The target is UPF0102 protein SAMN05421783_113124, from Bacteria.

Target sequence: MSGDAHRPSSGTTDQAVGPRGVGDAKERLAEDYLKRRHLQPIVRNHRCRFGEIDLVMRDGATLVFVEVRYRRSERFGTAAETVDRRKQQRLTAAASHYLQAHPTVLPCRFDVVAVSGEDRIEWIKNAFSVET

Starting nanobody, numbered sequentially: EVQLLESGGGEVQPGGSLRLSCAASGFTISTVNMSWYRQAPGKQREWVSVIFGDGDTEYAESVKGRFTISRDNAKNTLYLQMSSLRAEDTAVYYCAKDVWIKVAGGFRFLNYWGQGTLVTVKP

Structure prediction before any mutation:
Amino acid sequence: MSGDAHRPSSGTTDQAVGPRGVGDAKERLAEDYLKRRHLQPIVRNHRCRFGEIDLVMRDGATLVFVEVRYRRSERFGTAAETVDRRKQQRLTAAASHYLQAHPTVLPCRFDVVAVSGEDRIEWIKNAFSVET
Amino acid sequence: EVQLLESGGGEVQPGGSLRLSCAASGFTISTVNMSWYRQAPGKQREWVSVIFGDGDTEYAESVKGRFTISRDNAKNTLYLQMSSLRAEDTAVYYCAKDVWIKVAGGFRFLNYWGQGTLVTVKP
């Protein structure tokens, strides 16, 4: 009986449990927040061996690479959203990898979206500059 | 002025070894991500390996375990040690520095390439 050789889709609940499920939920919240601010999604979780870009979005004529962060404590505030130099190098390398595969003439930028609790989102445009 | 000068290519038998060099000038290689790419005849250029400013390395799956990227900061030189070479490794190998330029609205990504060095693995 081959009625279940492959399920093409499932009508399961959208709730995922565990560390990956929590990360996906935070990324969905960030993506939805940015869509309400008129950014268009392109790809989620672009991965390469040396890094991952959580979201790639388009803001009009600008390609935006988004790092999504979750804060369990409110005491860090906006100052905690700083991307250290090592992380900047990895994000920049991952963006380069993406752009090798998807050439574009659009300018790019790097943003951070910090999610605190379920409803609090902080969006930091141009969270760091790429060294030129 | 940034310059990247590759050398060390040549003909080699299957299973052989070569060491490629890339002499860099106009910048300090330990402060940026440096990469090797290759382009086989009739194919698109493909990424081979990267060394990050902090010294970490990564490799394309097709070369992992056979190639080693390294640098000599005193000589400002990037290396690719290739071993267990196969016919499919025949390509022009390019040293590359990621280049980002500031433009209106953000940054644009460009690679800066050397002239390349030919590696031929005989059948």

All structures and binding effects here are predictions from computer-built interfaces, not measurements.

## Mutant 1

Q: The binder's CDR2 residue Asp56 forms salt bridges with target Arg86 and Arg90. What does D56E do?

A: The prediction is essentially unchanged, so the starting design remains the running best. Glu56 keeps both bridges, suggesting that either acid can reach these arginines.

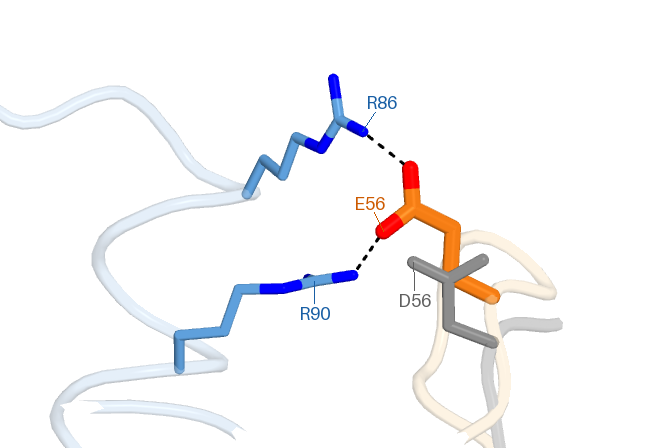
D56E beside target Arg86 and Arg90, with the old side chain gray, the new one orange and target residues blue. Throughout, dashed lines are the polar contacts of just the one model drawn; only those that persist from model to model count as bonds in the text.

## Mutant 2

Q: CDR2 Gly53 grazes target Gln89. In CDR3, Phe107 shares a backbone hydrogen bond with target Cys108 and rests against Ser129, Val130 and Thr132, while Arg108 skims target Val105, Leu106 and Pro107. How does G53N/F107I/R108L fare?

A: It comes out far behind in the prediction. No reliable binding arrangement emerges, so contacts cannot explain why. Losing the Phe107 ring is one possibility, but no mutation is isolated.

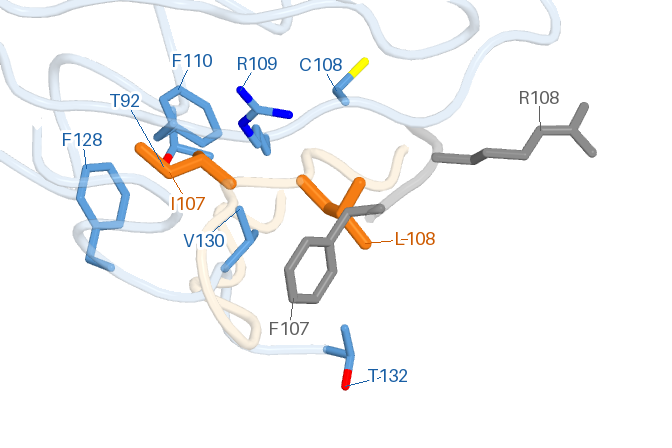
F107I/R108L overlaid on the earlier design's pose, near target Cys108, Val130 and Thr132.

## Mutant 3

Q: CDR3 Trp100 nestles among target Thr92, Ala95, Ser96, Leu99, Phe110 and Val130, while binder Gly106 and Arg108 brush the target's Pro107 loop. What follows from W100N/G106L/R108W?

A: The modelled interaction gets weaker. Binder Leu106 and Trp108 both meet target Pro107, but Asn100 holds no lasting contact. A small polar amide probably cannot replace an indole on this largely nonpolar patch, though the other mutations may contribute.

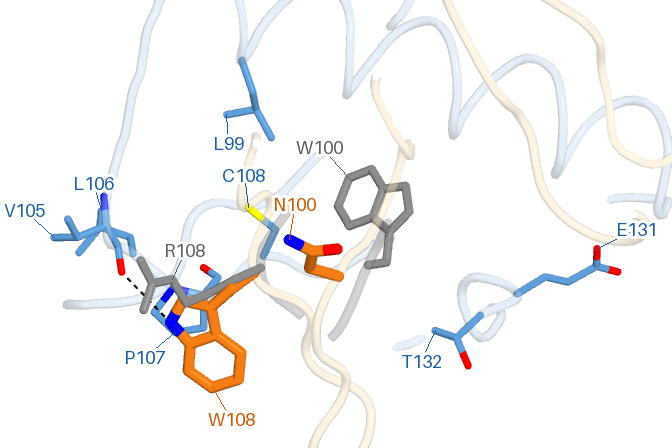
W100N/R108W near target Leu99, Val105 and Pro107.

## Mutant 4

Q: CDR3 Gly105 and Gly106 lightly touch target Pro107 and Cys108, next to binder Phe107's backbone bond. How does G105L/G106Q/F107Y compare with the running best?

A: It comes out behind in the prediction. Binder Gln106 hydrogen-bonds to target Thr62, and Tyr107 to the backbone of target Val130, but packing on target Thr132 is lost. The loop may need its flexible glycines, although the tyrosine could also be responsible.

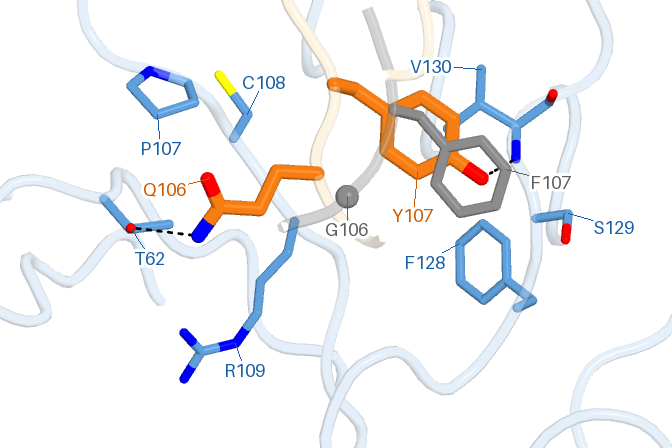
G106Q/F107Y near target Thr62, Pro107, Cys108 and Val130.

## Mutant 5

Q: CDR2 Glu58 lies against target Phe50. What happens when E58Q removes its charge?

A: The modelled interaction holds about level, and the mutation is not kept. Gln58 contacts target Arg49 and Phe50, and binder Asp54 gains a salt bridge to target Arg90. The charge at 58 seems dispensable here.

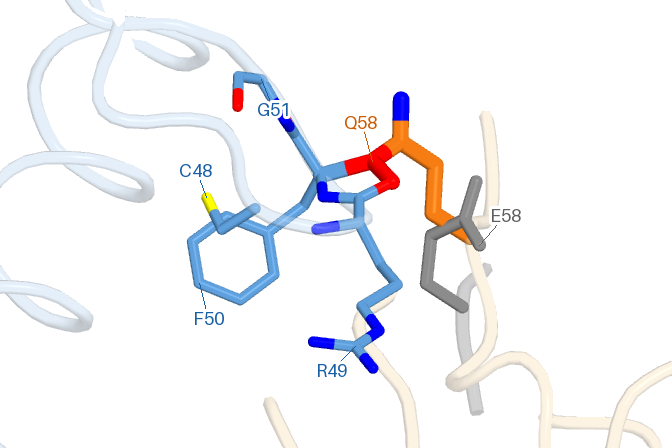
E58Q beside target Arg49 and Phe50.

## Mutant 6

Q: CDR2 Phe52 sits against target Phe50, Arg90 and Ala93. What is the effect of F52L?

A: The modelled interaction gets stronger, making this the running best. Leu52 retains target Phe50 and Ala93 but leaves Arg90. Binder Ser35 and Trp47 gain hydrogen bonds to target Gln100, while Asp56 loses its bridge to target Arg86. The smaller side chain may let the binder settle more comfortably along the target helix.

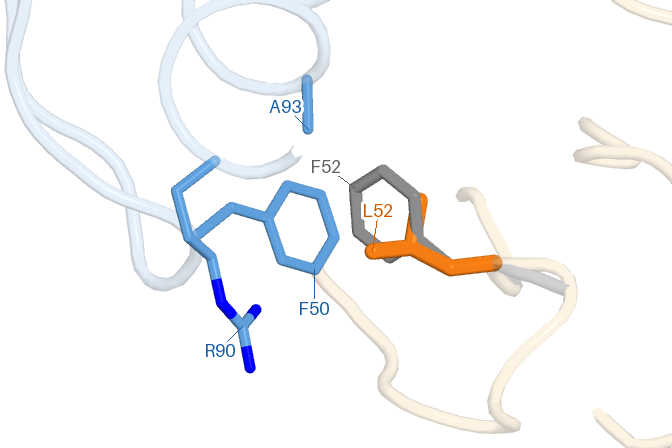
F52L near target Phe50, Arg90 and Ala93, with the old binder overlaid on the new pose.

## Mutant 7

Q: CDR3 Phe109 covers Ser96, Leu99 and Gln100 on the target helix. Where does F109I land?

A: Far behind in the prediction. Ile109 still reaches target Ser96 and Leu99 but misses Gln100, which also loses its hydrogen bonds to binder Ser35 and Trp47. A flat ring probably supports this arrangement better than a shorter, branched side chain.

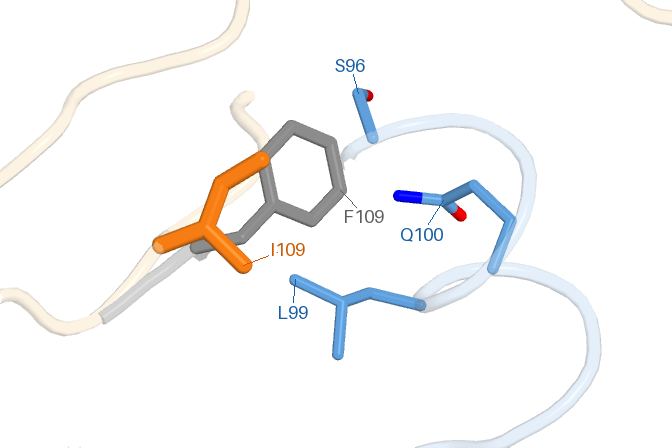
F109I against target Ser96, Leu99 and Gln100.

## Mutant 8

Q: CDR3 Asp98 now hydrogen-bonds to target Gln100. What does D98T bring?

A: It comes out ahead in the prediction and joins F52L in the running best. Thr98 only grazes target Gln100, while binder Trp100 trades packing on target Ser96 for Cys108 and Phe110. Removing a charge that is costly to bury may outweigh the lost bond.

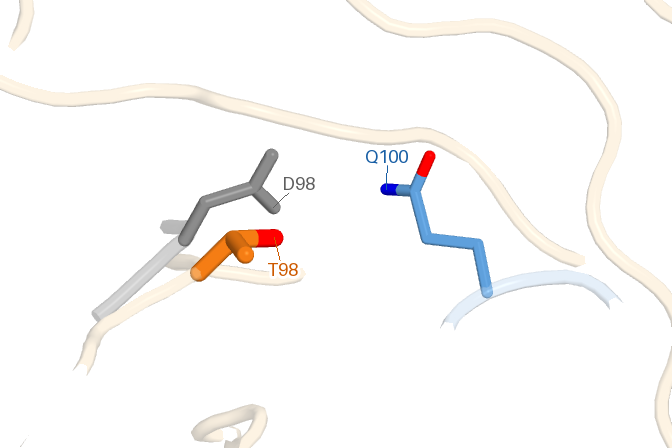
D98T beside target Gln100.

## Mutant 9

Q: CDR1 Asn33 has no consistent target contact in the running best. How does N33F turn out?

A: The modelled interaction gets weaker. Phe33 reaches target Ala93 and Ser96, and nothing is lost elsewhere, so the contacts do not explain the decline.

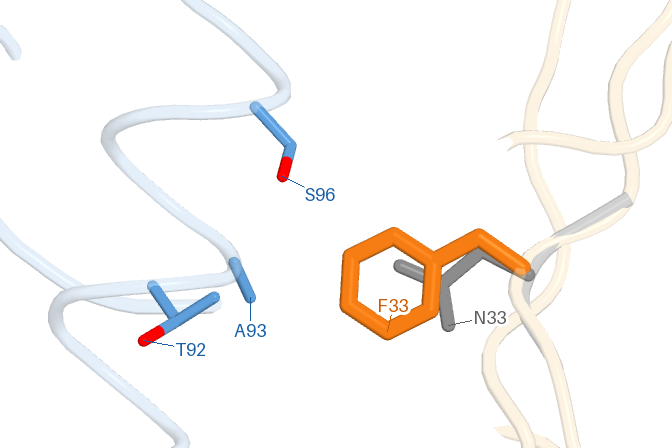
N33F near target Thr92, Ala93 and Ser96.

## Mutant 10

Q: CDR3 Lys102 just reaches target Thr132. What comes of K102R?

A: The prediction is roughly a tie, and the running best stands. Arg102 skims target Ser129 and Thr132. Exchanging one positive side chain for another probably matters little at the interface's edge.

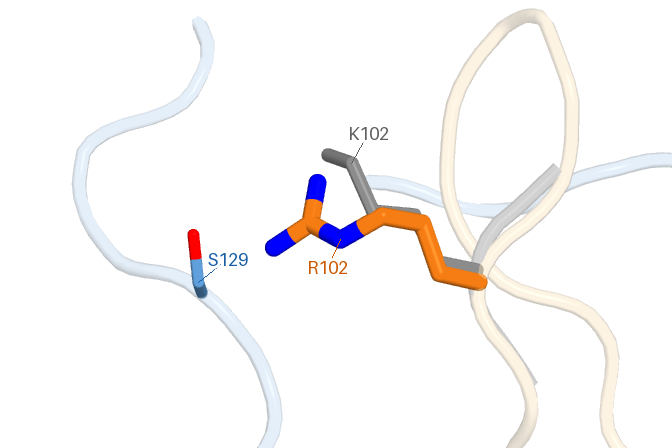
K102R beside target Ser129.

## Mutant 11

Q: In CDR3, Thr98 brushes target Gln100, Lys102 brushes target Thr132, and Arg108 hydrogen-bonds to the backbone of target Val105. How does T98W/K102R/R108L fare?

A: This mutant comes out ahead in the prediction, and all three mutations are carried forward. Trp98 spreads over target Ser96, His97 and Gln100, whereas Arg102 and Leu108 make only glancing contacts. Binder Ser35 and Trp47 lose their hydrogen bonds to target Gln100. The indole's coverage of the helix is a plausible cause of the gain, but its share cannot be separated.

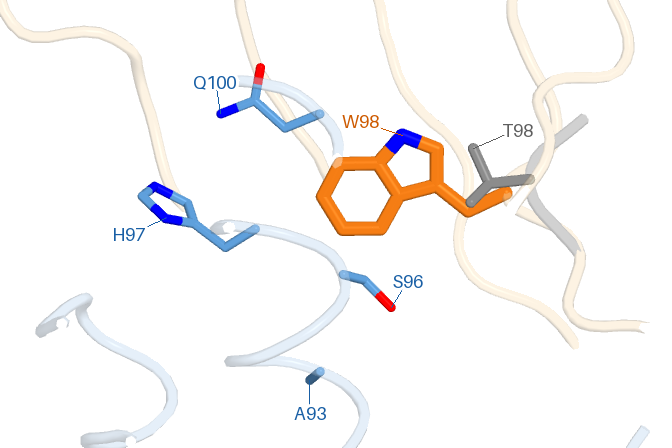
T98W against target Ser96, His97 and Gln100.

## Mutant 12

Q: CDR2 Asp54 makes a salt bridge with target Arg90. What does D54Q do?

A: The modelled interaction gets much weaker. Gln54 finds no stable partner, and binder Asp56 loses a bridge to target Arg49. The negative charge likely helps hold CDR2 against these arginines.

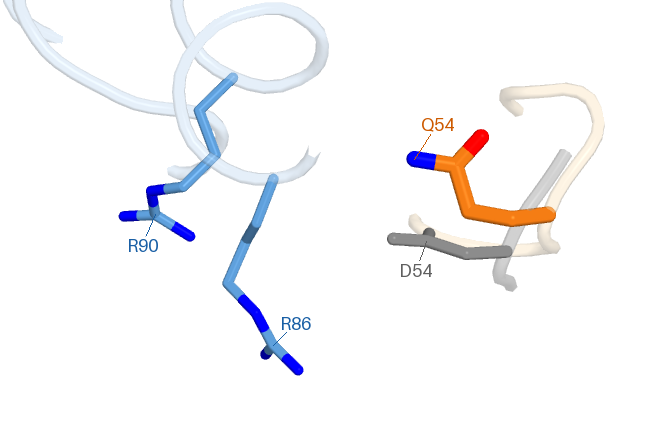
D54Q near target Arg86 and Arg90.

## Mutant 13

Q: CDR2 Leu52 touches target Phe50 and Ala93. What happens when L52F restores the starting residue?

A: The mutant comes out far behind in the prediction. Phe52 again contacts target Arg90, but framework Trp47 leaves target His97 and Gln100, and binder Asp56 loses target Arg49. As mutant 6 suggested, the ring seems to impose a less favorable seating.

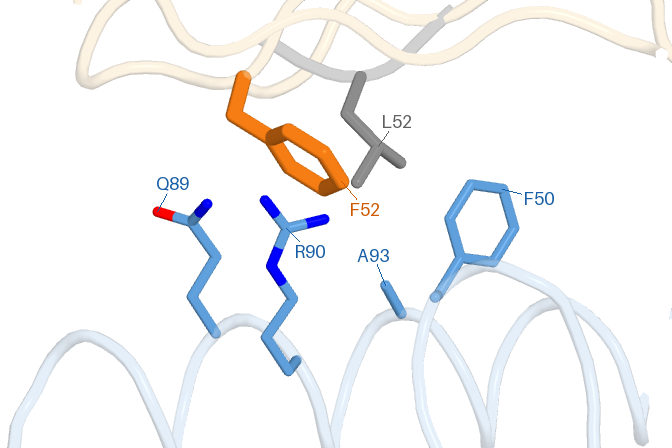
L52F among target Phe50, Arg90 and Ala93.

## Mutant 14

Q: CDR3 Trp100 now contacts target Thr92, Ala95, Leu99, Cys108, Phe110 and Val130, and hydrogen-bonds to Ser96. How does W100F compare?

A: It comes out behind in the prediction. Phe100 keeps only target Thr92 and Val130. The smaller ring has no hydrogen-bond donor and apparently fills the site less completely.

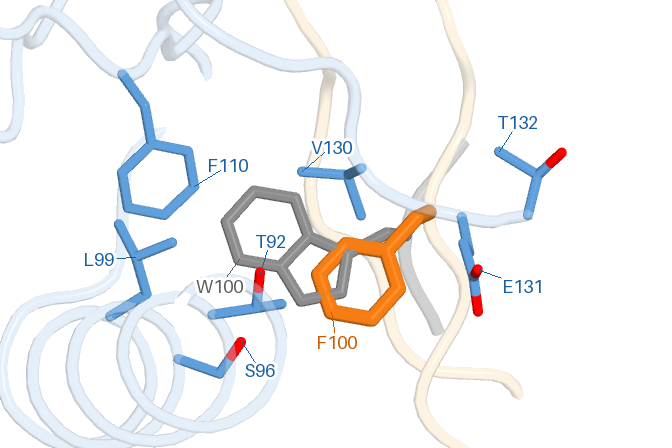
W100F among target Thr92, Ser96, Phe110 and Val130.

## Mutant 15

Q: CDR1 Asn33 lacks a steady partner, CDR3 Trp100 lies between the target helix and Val130, and CDR3 Phe109 covers target Ser96, Leu99 and Gln100. What results from N33F/W100F/F109H?

A: The modelled interaction gets much weaker. Phe33 meets target Gln89, Thr92 and Ala93, but Phe100 loses target Ala95, Leu99, Cys108 and Phe110. His109 keeps target Leu99 and hydrogen-bonds to Gln100, yet leaves Ser96. Shrinking both CDR3 rings probably compounds the packing loss.

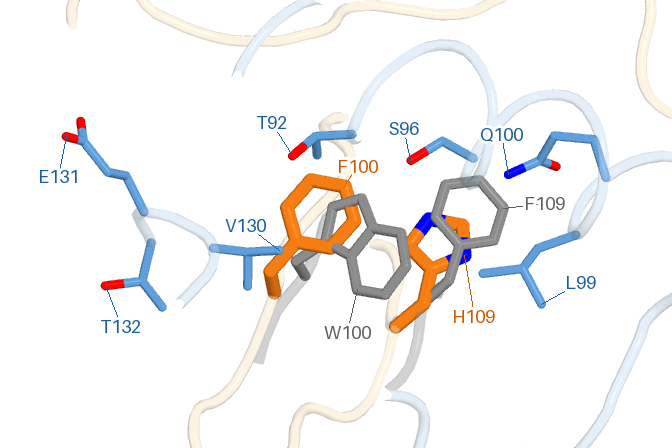
W100F/F109H near target Thr92, Ser96, Leu99 and Gln100.

## Mutant 16

Q: CDR3 Ala104 grazes target Pro107, with binder Asn33 still unpartnered and Trp100 against the target helix. Where does N33F/W100F/A104P land?

A: Behind the running best in the prediction. Phe33 touches target Thr92 and Ala93, Pro104 makes no persistent contact, and Phe100 reaches only target Thr92, Ser96 and Val130. N33F and W100F each fell behind alone, and proline appears not to rescue them.

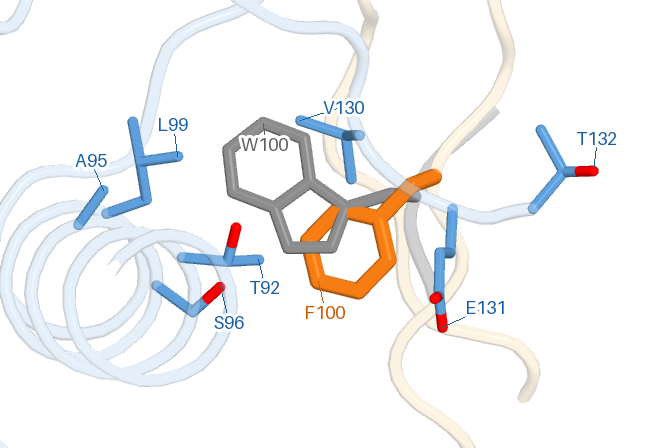
W100F near target Thr92, Ser96 and Val130.

## The final design

The best design overall is mutant 11, which carries F52L/D98W/K102R/R108L and comes out far ahead of the start in the prediction, with a confidently modelled interface.

Final sequence: EVQLLESGGGEVQPGGSLRLSCAASGFTISTVNMSWYRQAPGKQREWVSVILGDGDTEYAESVKGRFTISRDNAKNTLYLQMSSLRAEDTAVYYCAKWVWIRVAGGFLFLNYWGQGTLVTVKP

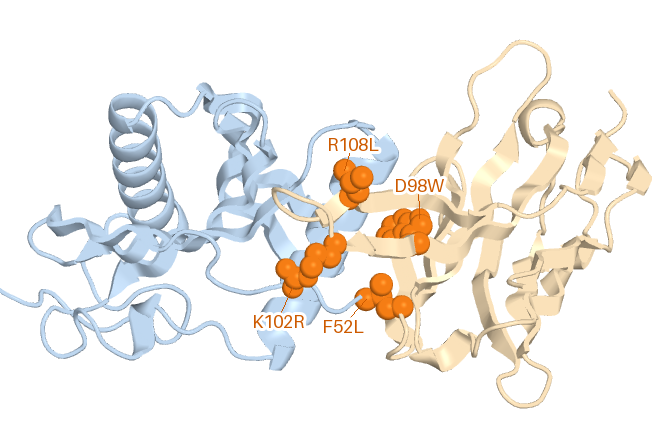
The final complex, with the target pale blue, the binder pale orange and side chains that differ from the start as orange spheres.

## What this target wants

The predictions favor large CDR3 aromatics along the target helix from Thr92 to Gln100. Single mutations support binder Trp100 and Phe109. At binder position 98, threonine is preferred to aspartate, and tryptophan does better still in combination with other mutations. Binder Phe107 adds a backbone bond to target Cys108 and packing around Val130.

In CDR2, they favor leucine at 52 against target Phe50 and Ala93, and aspartate at 54 facing target Arg90. In the starting design, binder position 56 accepts either acid, and 58 needs no charge.

They disfavor phenylalanine at binder positions 33 and 52, a neutral amide at 54, and smaller side chains at 100 or 109. Replacing the glycines at 105 and 106 also looks risky, though it was tried only alongside other mutations.